The target was immunity protein 50 of a polymorphic toxin system, or possibly a single domain of it. Its binding site ran along an exposed β-strand, across the neighboring sheet and out to the C-terminal tail.

Target sequence: MTVPNDWPELRELYGADPLPDLDTCDFFHVHVDERGTSVTFALETSRLPAHPKPQWTEAAYNTLRFWIEFSGVADLRVAGLLADAERAVRIEGGGDGGGTADRLKVSVTGETRSIAFSAAASRVTQTRVHLKGSI

Starting binder sequence: SFRFSEEAIERVMERLERKGVALPDSEVRLIASAAAAYAERVLATDDPKEQLRIFNEYLRRNGYYILDASEDYAKSVVYALKLFKEELERQ

The two are predicted to dock like this:
Amino acid sequence: MTVPNDWPELRELYGADPLPDLDTCDFFHVHVDERGTSVTFALETSRLPAHPKPQWTEAAYNTLRFWIEFSGVADLRVAGLLADAERAVRIEGGGDGGGTADRLKVSVTGETRSIAFSAAASRVTQTRVHLKGSI
Amino acid sequence: SFRFSEEAIERVMERLERKGVALPDSEVRLIASAAAAYAERVLATDDPKEQLRIFNEYLRRNGYYILDASEDYAKSVVYALKLFKEELERQ
């Protein structure tokens, strides 16, 4: 499913095309910074953007990586030992979602593994291209 | 307390880019900090498992941790650490 927030950094890359469906992206990692109360999803997709950055024209790549930073994180809960191969990513709220709160409610849920938290905001902080298999 | 120069970090970033390894600048700097903090251990090992233990130990001591790391993430960290090991050997 498409994400609820408008992430201009991804929109510029994809233009009129749908943004990558987070359920179909692979996790590169999830980074938790306890001091800054932030959680960052690093995600990758083989569904390459139609409008790559000019800096990428001479690069060899087959993968787009993007980092979604969630700030003002509270109520972080992690259950299960290892990530599931299939999982649903949900991001709800943020004022436009019709919910009862302004906070984002974020979850990554598989059969045995879950990550859940609330956040004040989200933004895409980095996009980079990657050559999967180069190392 | 050792720290890599900006020039050394930039060399590593360029090598990562040429190899097609996509790590954000903040992550490369975090790996650099770990390599500097544990320079003797980094110089003493070529074992990827020990290299990952060094990085994870640095993260834990500094209030960071990684969940759901892919195999590609682990490989990228190891590759970057090896490049910082080479920078240590230039000292």

The starting binder, a 91-residue miniprotein, paired its short strand, residues 64 to 67, with the target's strand around Val30 and Val32. A binder loop, residues 20 to 24, lay near the target's Arg128 and His130. Every structure and binding effect here was computed, and none was measured. Each round modified the best design so far, called the incumbent.

Round 1 tried D68A in the loop after the binder's strand, where Asp68 touched the target's Ala83 and formed a salt bridge with Arg113. The result was a predicted loss. Alanine settled against the target's Val30 and Leu82 and made a backbone hydrogen bond to Val30, which apparently did not make up for removing the charge.

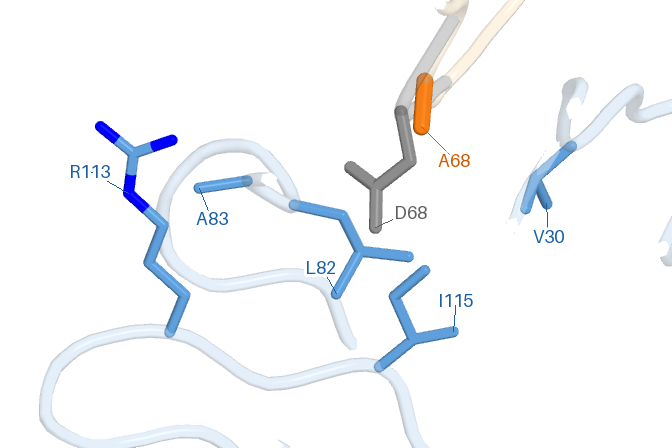
D68A near the target's Val30, Leu82, Ala83 and Arg113, with the old side chain in gray, the new one in orange and target residues in blue. The close-ups each come from a single predicted structure, whose polar contacts are dashed; the discussion ignores those that don't recur across predictions.

Round 2 changed the same loop with A69D+S70F. Ala69 only grazed the target's Phe28 and His29, while Ser70 rested against Phe28 and hydrogen-bonded to its backbone. The pair was predicted to bind worse. Asp69 found no steady partner, and Phe70 met the target's Phe27 and Phe28 but lost the hydrogen bonds. The ring may have been too bulky, though either substitution could have been responsible.

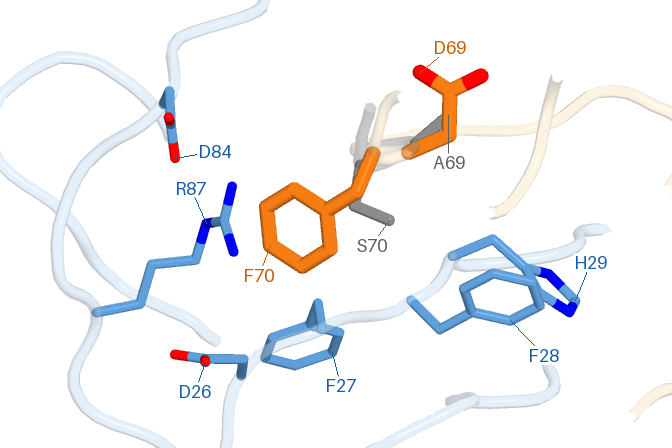
A69D+S70F beside the target's Phe27, Phe28 and His29.

In round 3, S70I alone replaced that serine next to the target's Phe28. Predicted affinity hardly moved. Isoleucine kept the packing and the backbone-to-backbone bond, suggesting that the hydroxyl was dispensable. The binder's Asp68 also lost its salt bridge, so that bridge alone may not explain round 1.

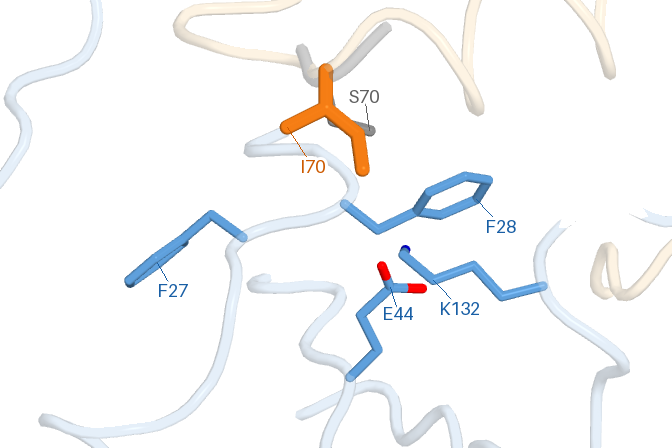
S70I with the target's Phe27 and Phe28.

Round 4 moved to the binder's earlier loop with L23F. Leu23 leaned on the target's Phe28 and bonded to Arg128 through its own backbone. This substitution was predicted to strengthen binding, and the variant became the incumbent. Phenylalanine kept the same partners, so the contacts offered no clear explanation, although a larger aromatic surface may have fitted better beside Phe28.

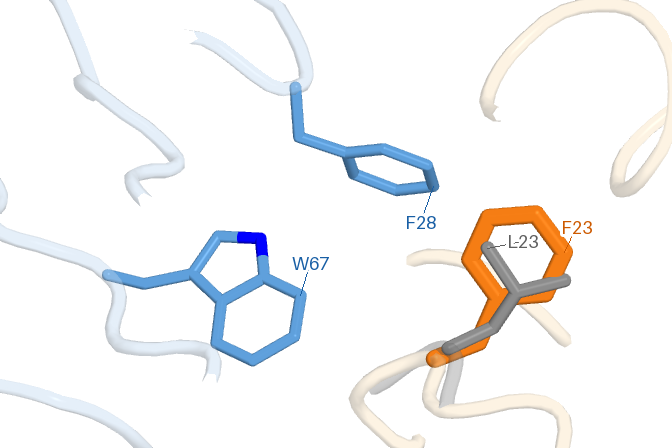
L23F near the target's Phe28 and Trp67.

Round 5 tested E27Q in the binder's second helix, where Glu27 hydrogen-bonded to the target's His29. The substitution was predicted to be harmless. Glutamine only brushed the histidine, implying that neither the charge nor that bond contributed much.

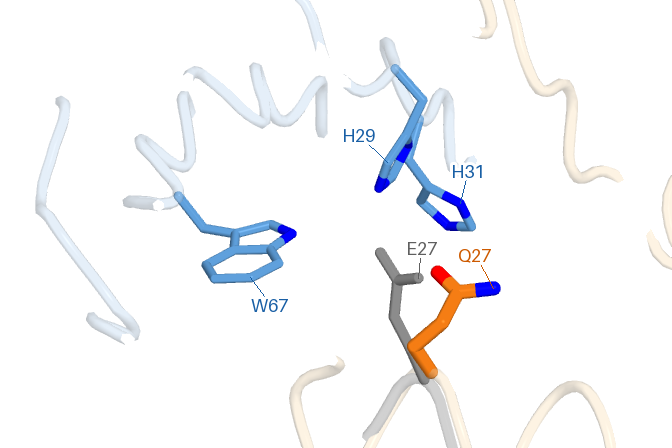
E27Q facing the target's His29, His31 and Trp67.

Round 6 brought Y64R to the start of the binder's strand, where Tyr64 lay against the target's His31 and Asp33. Predicted affinity increased. Arginine hydrogen-bonded to His31 and formed a salt bridge with Asp33 while still lying against it. A long, positive side chain probably suited this polar, acidic patch better than a neutral ring. Y64R joined L23F in the incumbent.

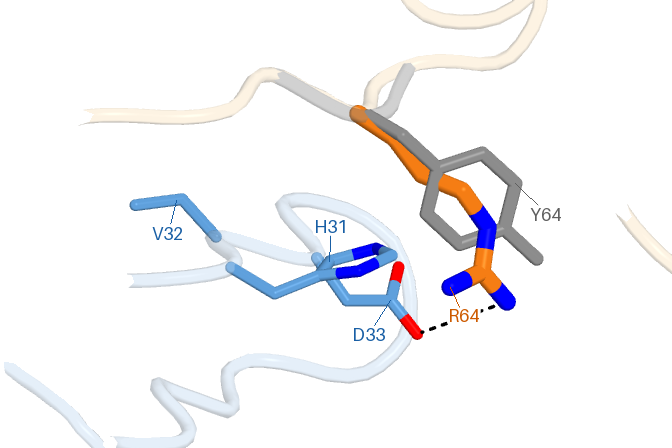
Y64R across from the target's His31 and Asp33.

Next door, round 7 tried Y65V. The binder's Tyr65 paired with the backbone of the target's Val32, and its ring covered Val32 and Glu34. The variant was predicted to bind about as well as the incumbent. Valine retained only the backbone bond, which suggested that strand pairing was this position's main job.

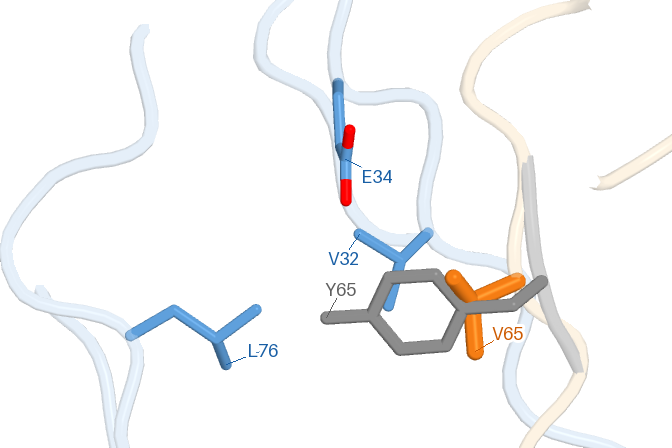
Y65V beside the target's Val32 and Glu34.

Round 8 made Y73L in the binder's fifth helix, where Tyr73 sat against the target's Phe28 and His29. A large predicted loss followed. Leucine still reached both residues, but farther away the binder's Arg61 and Gly63 lost backbone bonds to the target's Arg35 and Glu34. A branched side chain may have been a poor stand-in for a flat ring, shifting how the binder sat.

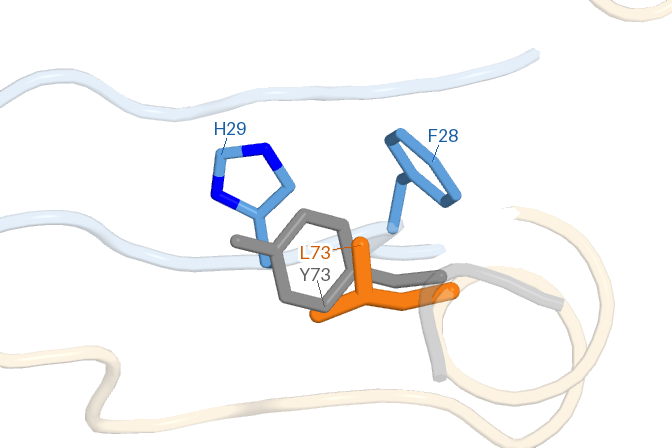
Y73L against the target's Phe28 and His29.

Round 9 combined G20L+L67I. In the binder's loop, Gly20 made a backbone bond to the target's His130; in its strand, Leu67 paired with Val30 and nestled among the target's Val30, Val32 and Ile115. Together they left predicted affinity about level. Leu20 added contacts with the target's Ala59, Ala60, Tyr61 and Leu131, while Ile67 traded Val32 for Val78. The binder's Lys19 and Lys75 came away from the target's Ile135, perhaps offsetting the new packing.

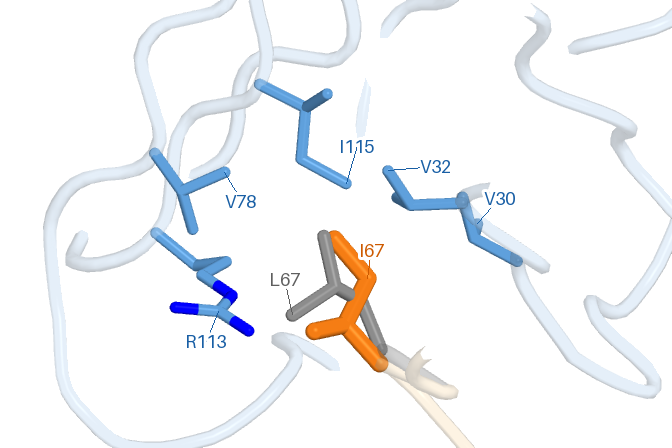
L67I among the target's Val30, Val32, Val78 and Ile115.

Round 10 tested E27P+Y73L. The binder's Glu27 was only skimming the target's His29 and His31 in this incumbent, while Tyr73 lay on Phe28 and His29. The combination was predicted to weaken binding greatly. No reliable bound arrangement emerged, so new contacts could not be assigned. Proline can disrupt a helix, but Y73L had already caused a large predicted loss alone, leaving proline's share unknown.

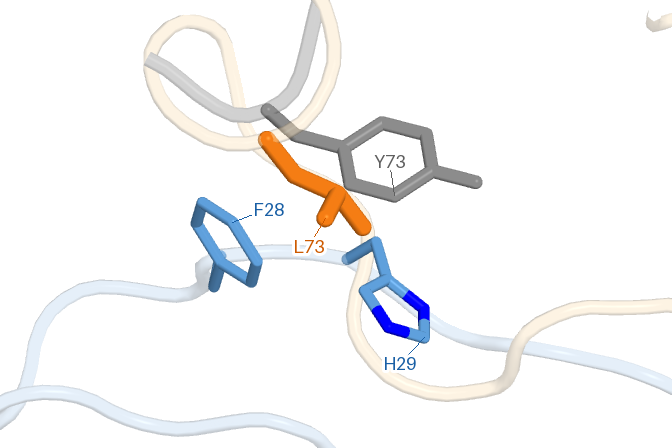
Y73L by the target's Phe28 and His29, with the variant overlaid on the earlier design's pose.

In round 11, L67T put a smaller, polar residue where the binder's leucine touched the target's Val30, Val32 and Ile115. Predicted binding was essentially unchanged. Threonine kept the backbone bond and packing with Val30 and added a hydrogen bond to the target's Arg113, which may have compensated for the reduced hydrophobic contact.

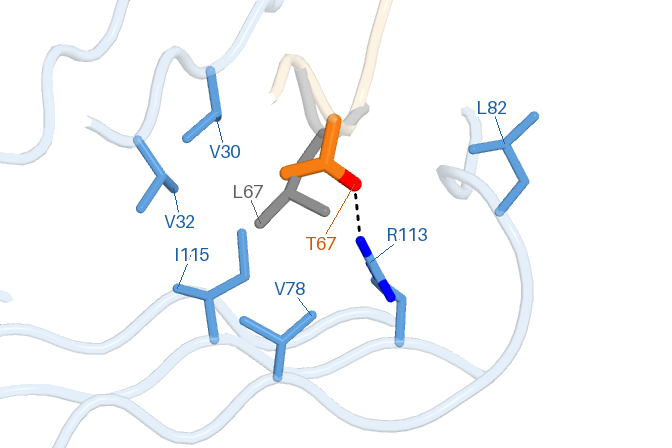
L67T near the target's Val30, Val32, Arg113 and Ile115.

Round 12 returned to the binder's Ser70, still bonded to and resting on the target's Phe28, with S70M. This was predicted to be harmful. Methionine kept the backbone pairing and reached the target's Phe27, but the binder's Phe23 and Asp72 lost touch with Phe28. Like phenylalanine in round 2, and unlike the more compact isoleucine, it may have extended too far for the space.

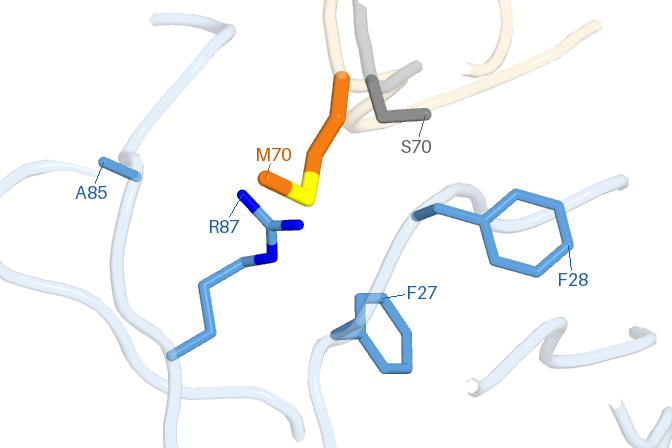
S70M next to the target's Phe27 and Phe28.

Round 13 introduced V21D in the binder's loop, where Val21 touched the target's last residue, Ile135. There was no clear predicted gain or loss. Aspartate made only glancing contact with the target's His130, and the binder's Lys19 let go of the tail. A new salt bridge from the binder's Glu17 to the target's Arg128 may have compensated, or the tail may have mattered little.

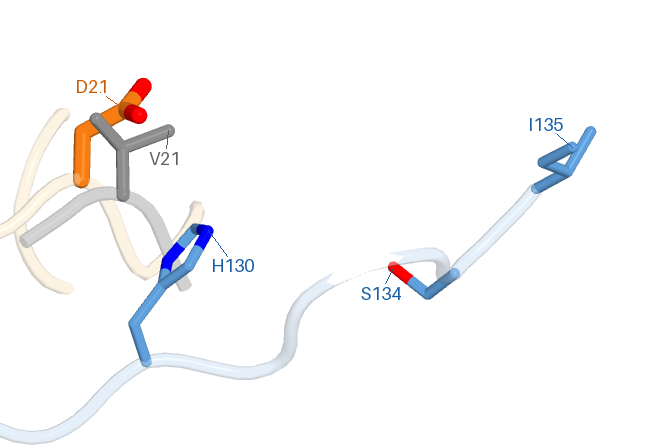
V21D near the target's His130, Ser134 and Ile135.

Round 14 enlarged that valine and its neighbor with V21L+A22F. Besides Val21's contact with Ile135, the binder's Ala22 lay against the target's Arg128 and His130 and made a backbone bond to the target's Arg65. The pair was predicted to be neutral. Leu21 still met Ile135, and Phe22 kept Arg65 and Arg128 but left His130. The loop seemed to accommodate bulk without profiting from it.

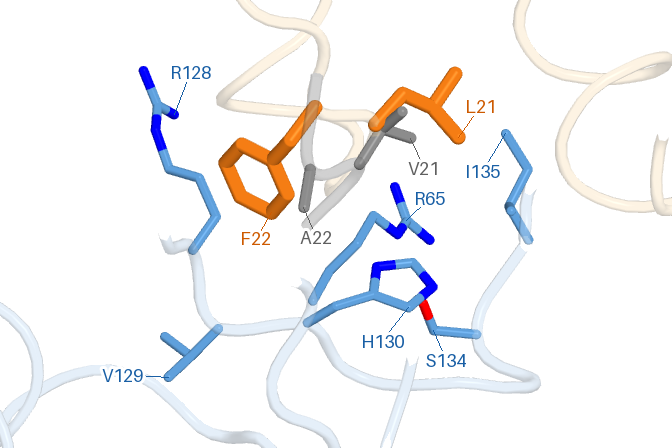
V21L+A22F with the target's Arg65, Arg128, His130 and Ile135.

Round 15 tried P24S+Y65E. The binder's Pro24 sat against the target's Trp67 and Gln126, while Tyr65 paired with Val32 and covered Val32 and Glu34. The outcome was a predicted gain, and both substitutions entered the incumbent. Ser24 kept proline's partners, Glu65 kept only the backbone bond, and the binder's Asp25 gained hydrogen bonds to Gln126. Serine may have freed the loop to make them, but neither substitution was tested alone. The binder's Phe23 also left the target's Phe28, so that contact appeared nonessential.

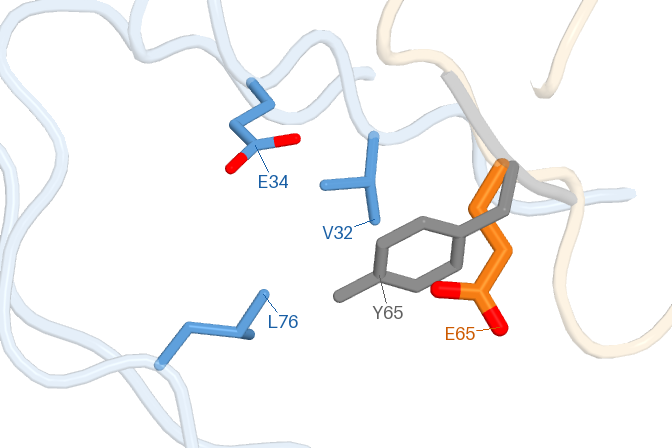
Y65E alongside the target's Val32 and Glu34.

Round 16 made K19M in the binder's first helix. Lys19 bonded through its backbone to the target's Ser134 and touched Ile135. Predicted affinity stayed much the same. Methionine preserved the bond but not the Ile135 contact, another hint that packing against the tail counted for little.

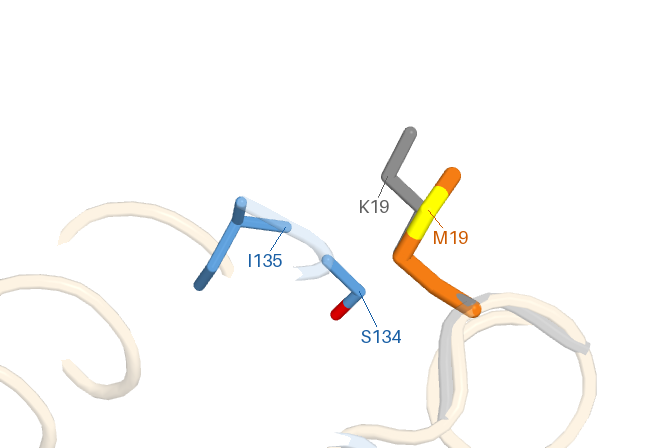
K19M by the target's Ser134 and Ile135.

Round 17 reversed a charge with E65K, where the binder's glutamate held only a backbone bond to the target's Val32. The reversal was predicted to be harmless, and lysine made the same bond. With valine also tolerated earlier, the side chain here seemed unimportant. That pointed toward P24S as the source of round 15's predicted gain, without proving it.

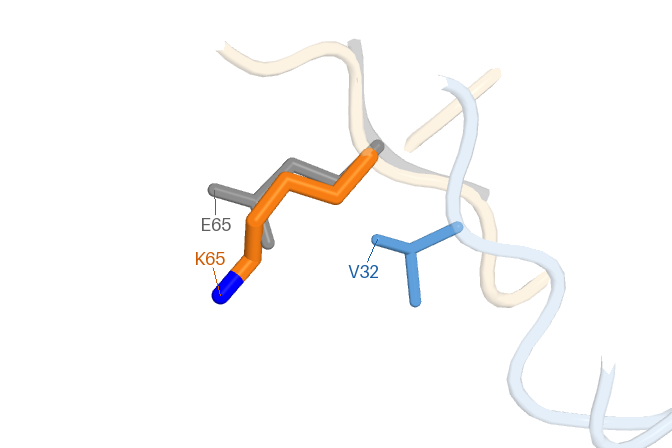
E65K opposite the target's Val32.

Round 18 tested Y73F, removing the hydroxyl from the binder tyrosine that lay on the target's Phe28 and His29. The variant was predicted to bind about equally well, and the incumbent stayed. Phenylalanine kept both contacts. Set beside the large predicted loss with leucine, this suggested that the aromatic ring was what mattered.

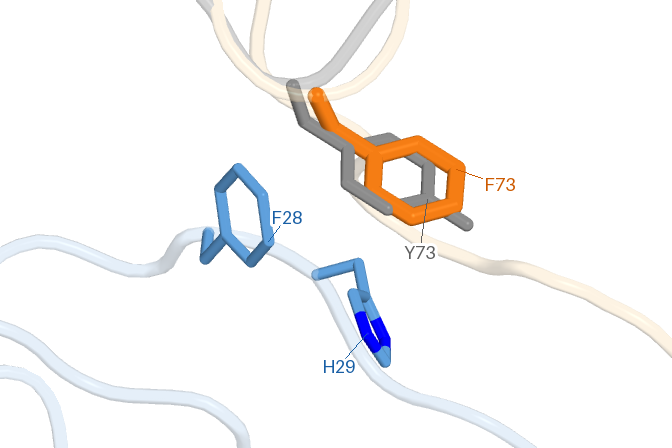
Y73F against the target's Phe28 and His29.

The best design overall came from round 15 and carried L23F+P24S+Y64R+Y65E. It was predicted to bind far better than the start, with a confidently modelled interface.

Final binder sequence: SFRFSEEAIERVMERLERKGVAFSDSEVRLIASAAAAYAERVLATDDPKEQLRIFNEYLRRNGREILDASEDYAKSVVYALKLFKEELERQ

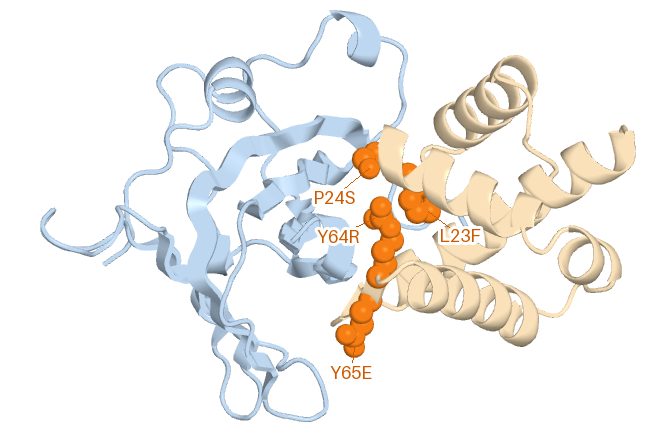
The whole final complex, with the target in pale blue, the binder in pale orange and side chains that differ from the start as orange spheres.

For this target, the predictions favor a binder that pairs its backbone with the exposed strand from Phe28 to Glu34 and places a few side chains precisely. Binder position 73 needs an aromatic ring, tyrosine or phenylalanine, against the target's Phe28 and His29. Position 64 does better with arginine facing the target's His31 and Asp33, and position 68 prefers aspartate to alanine near Arg113. In the other loop, the predictions favor phenylalanine at 23 and, less certainly, serine at 24, with the binder's Asp25 reaching the target's Gln126 and Arg128.

Binder positions 65 and 67 appear to contribute mainly through backbone pairing, and 19, 21 and 27 also allow some variation. The predictions argue most strongly against leucine at 73, and also against long or bulky side chains at 70, where serine or isoleucine fits. Adding hydrophobic bulk at 20 to 22 brought no predicted benefit in the combinations tried.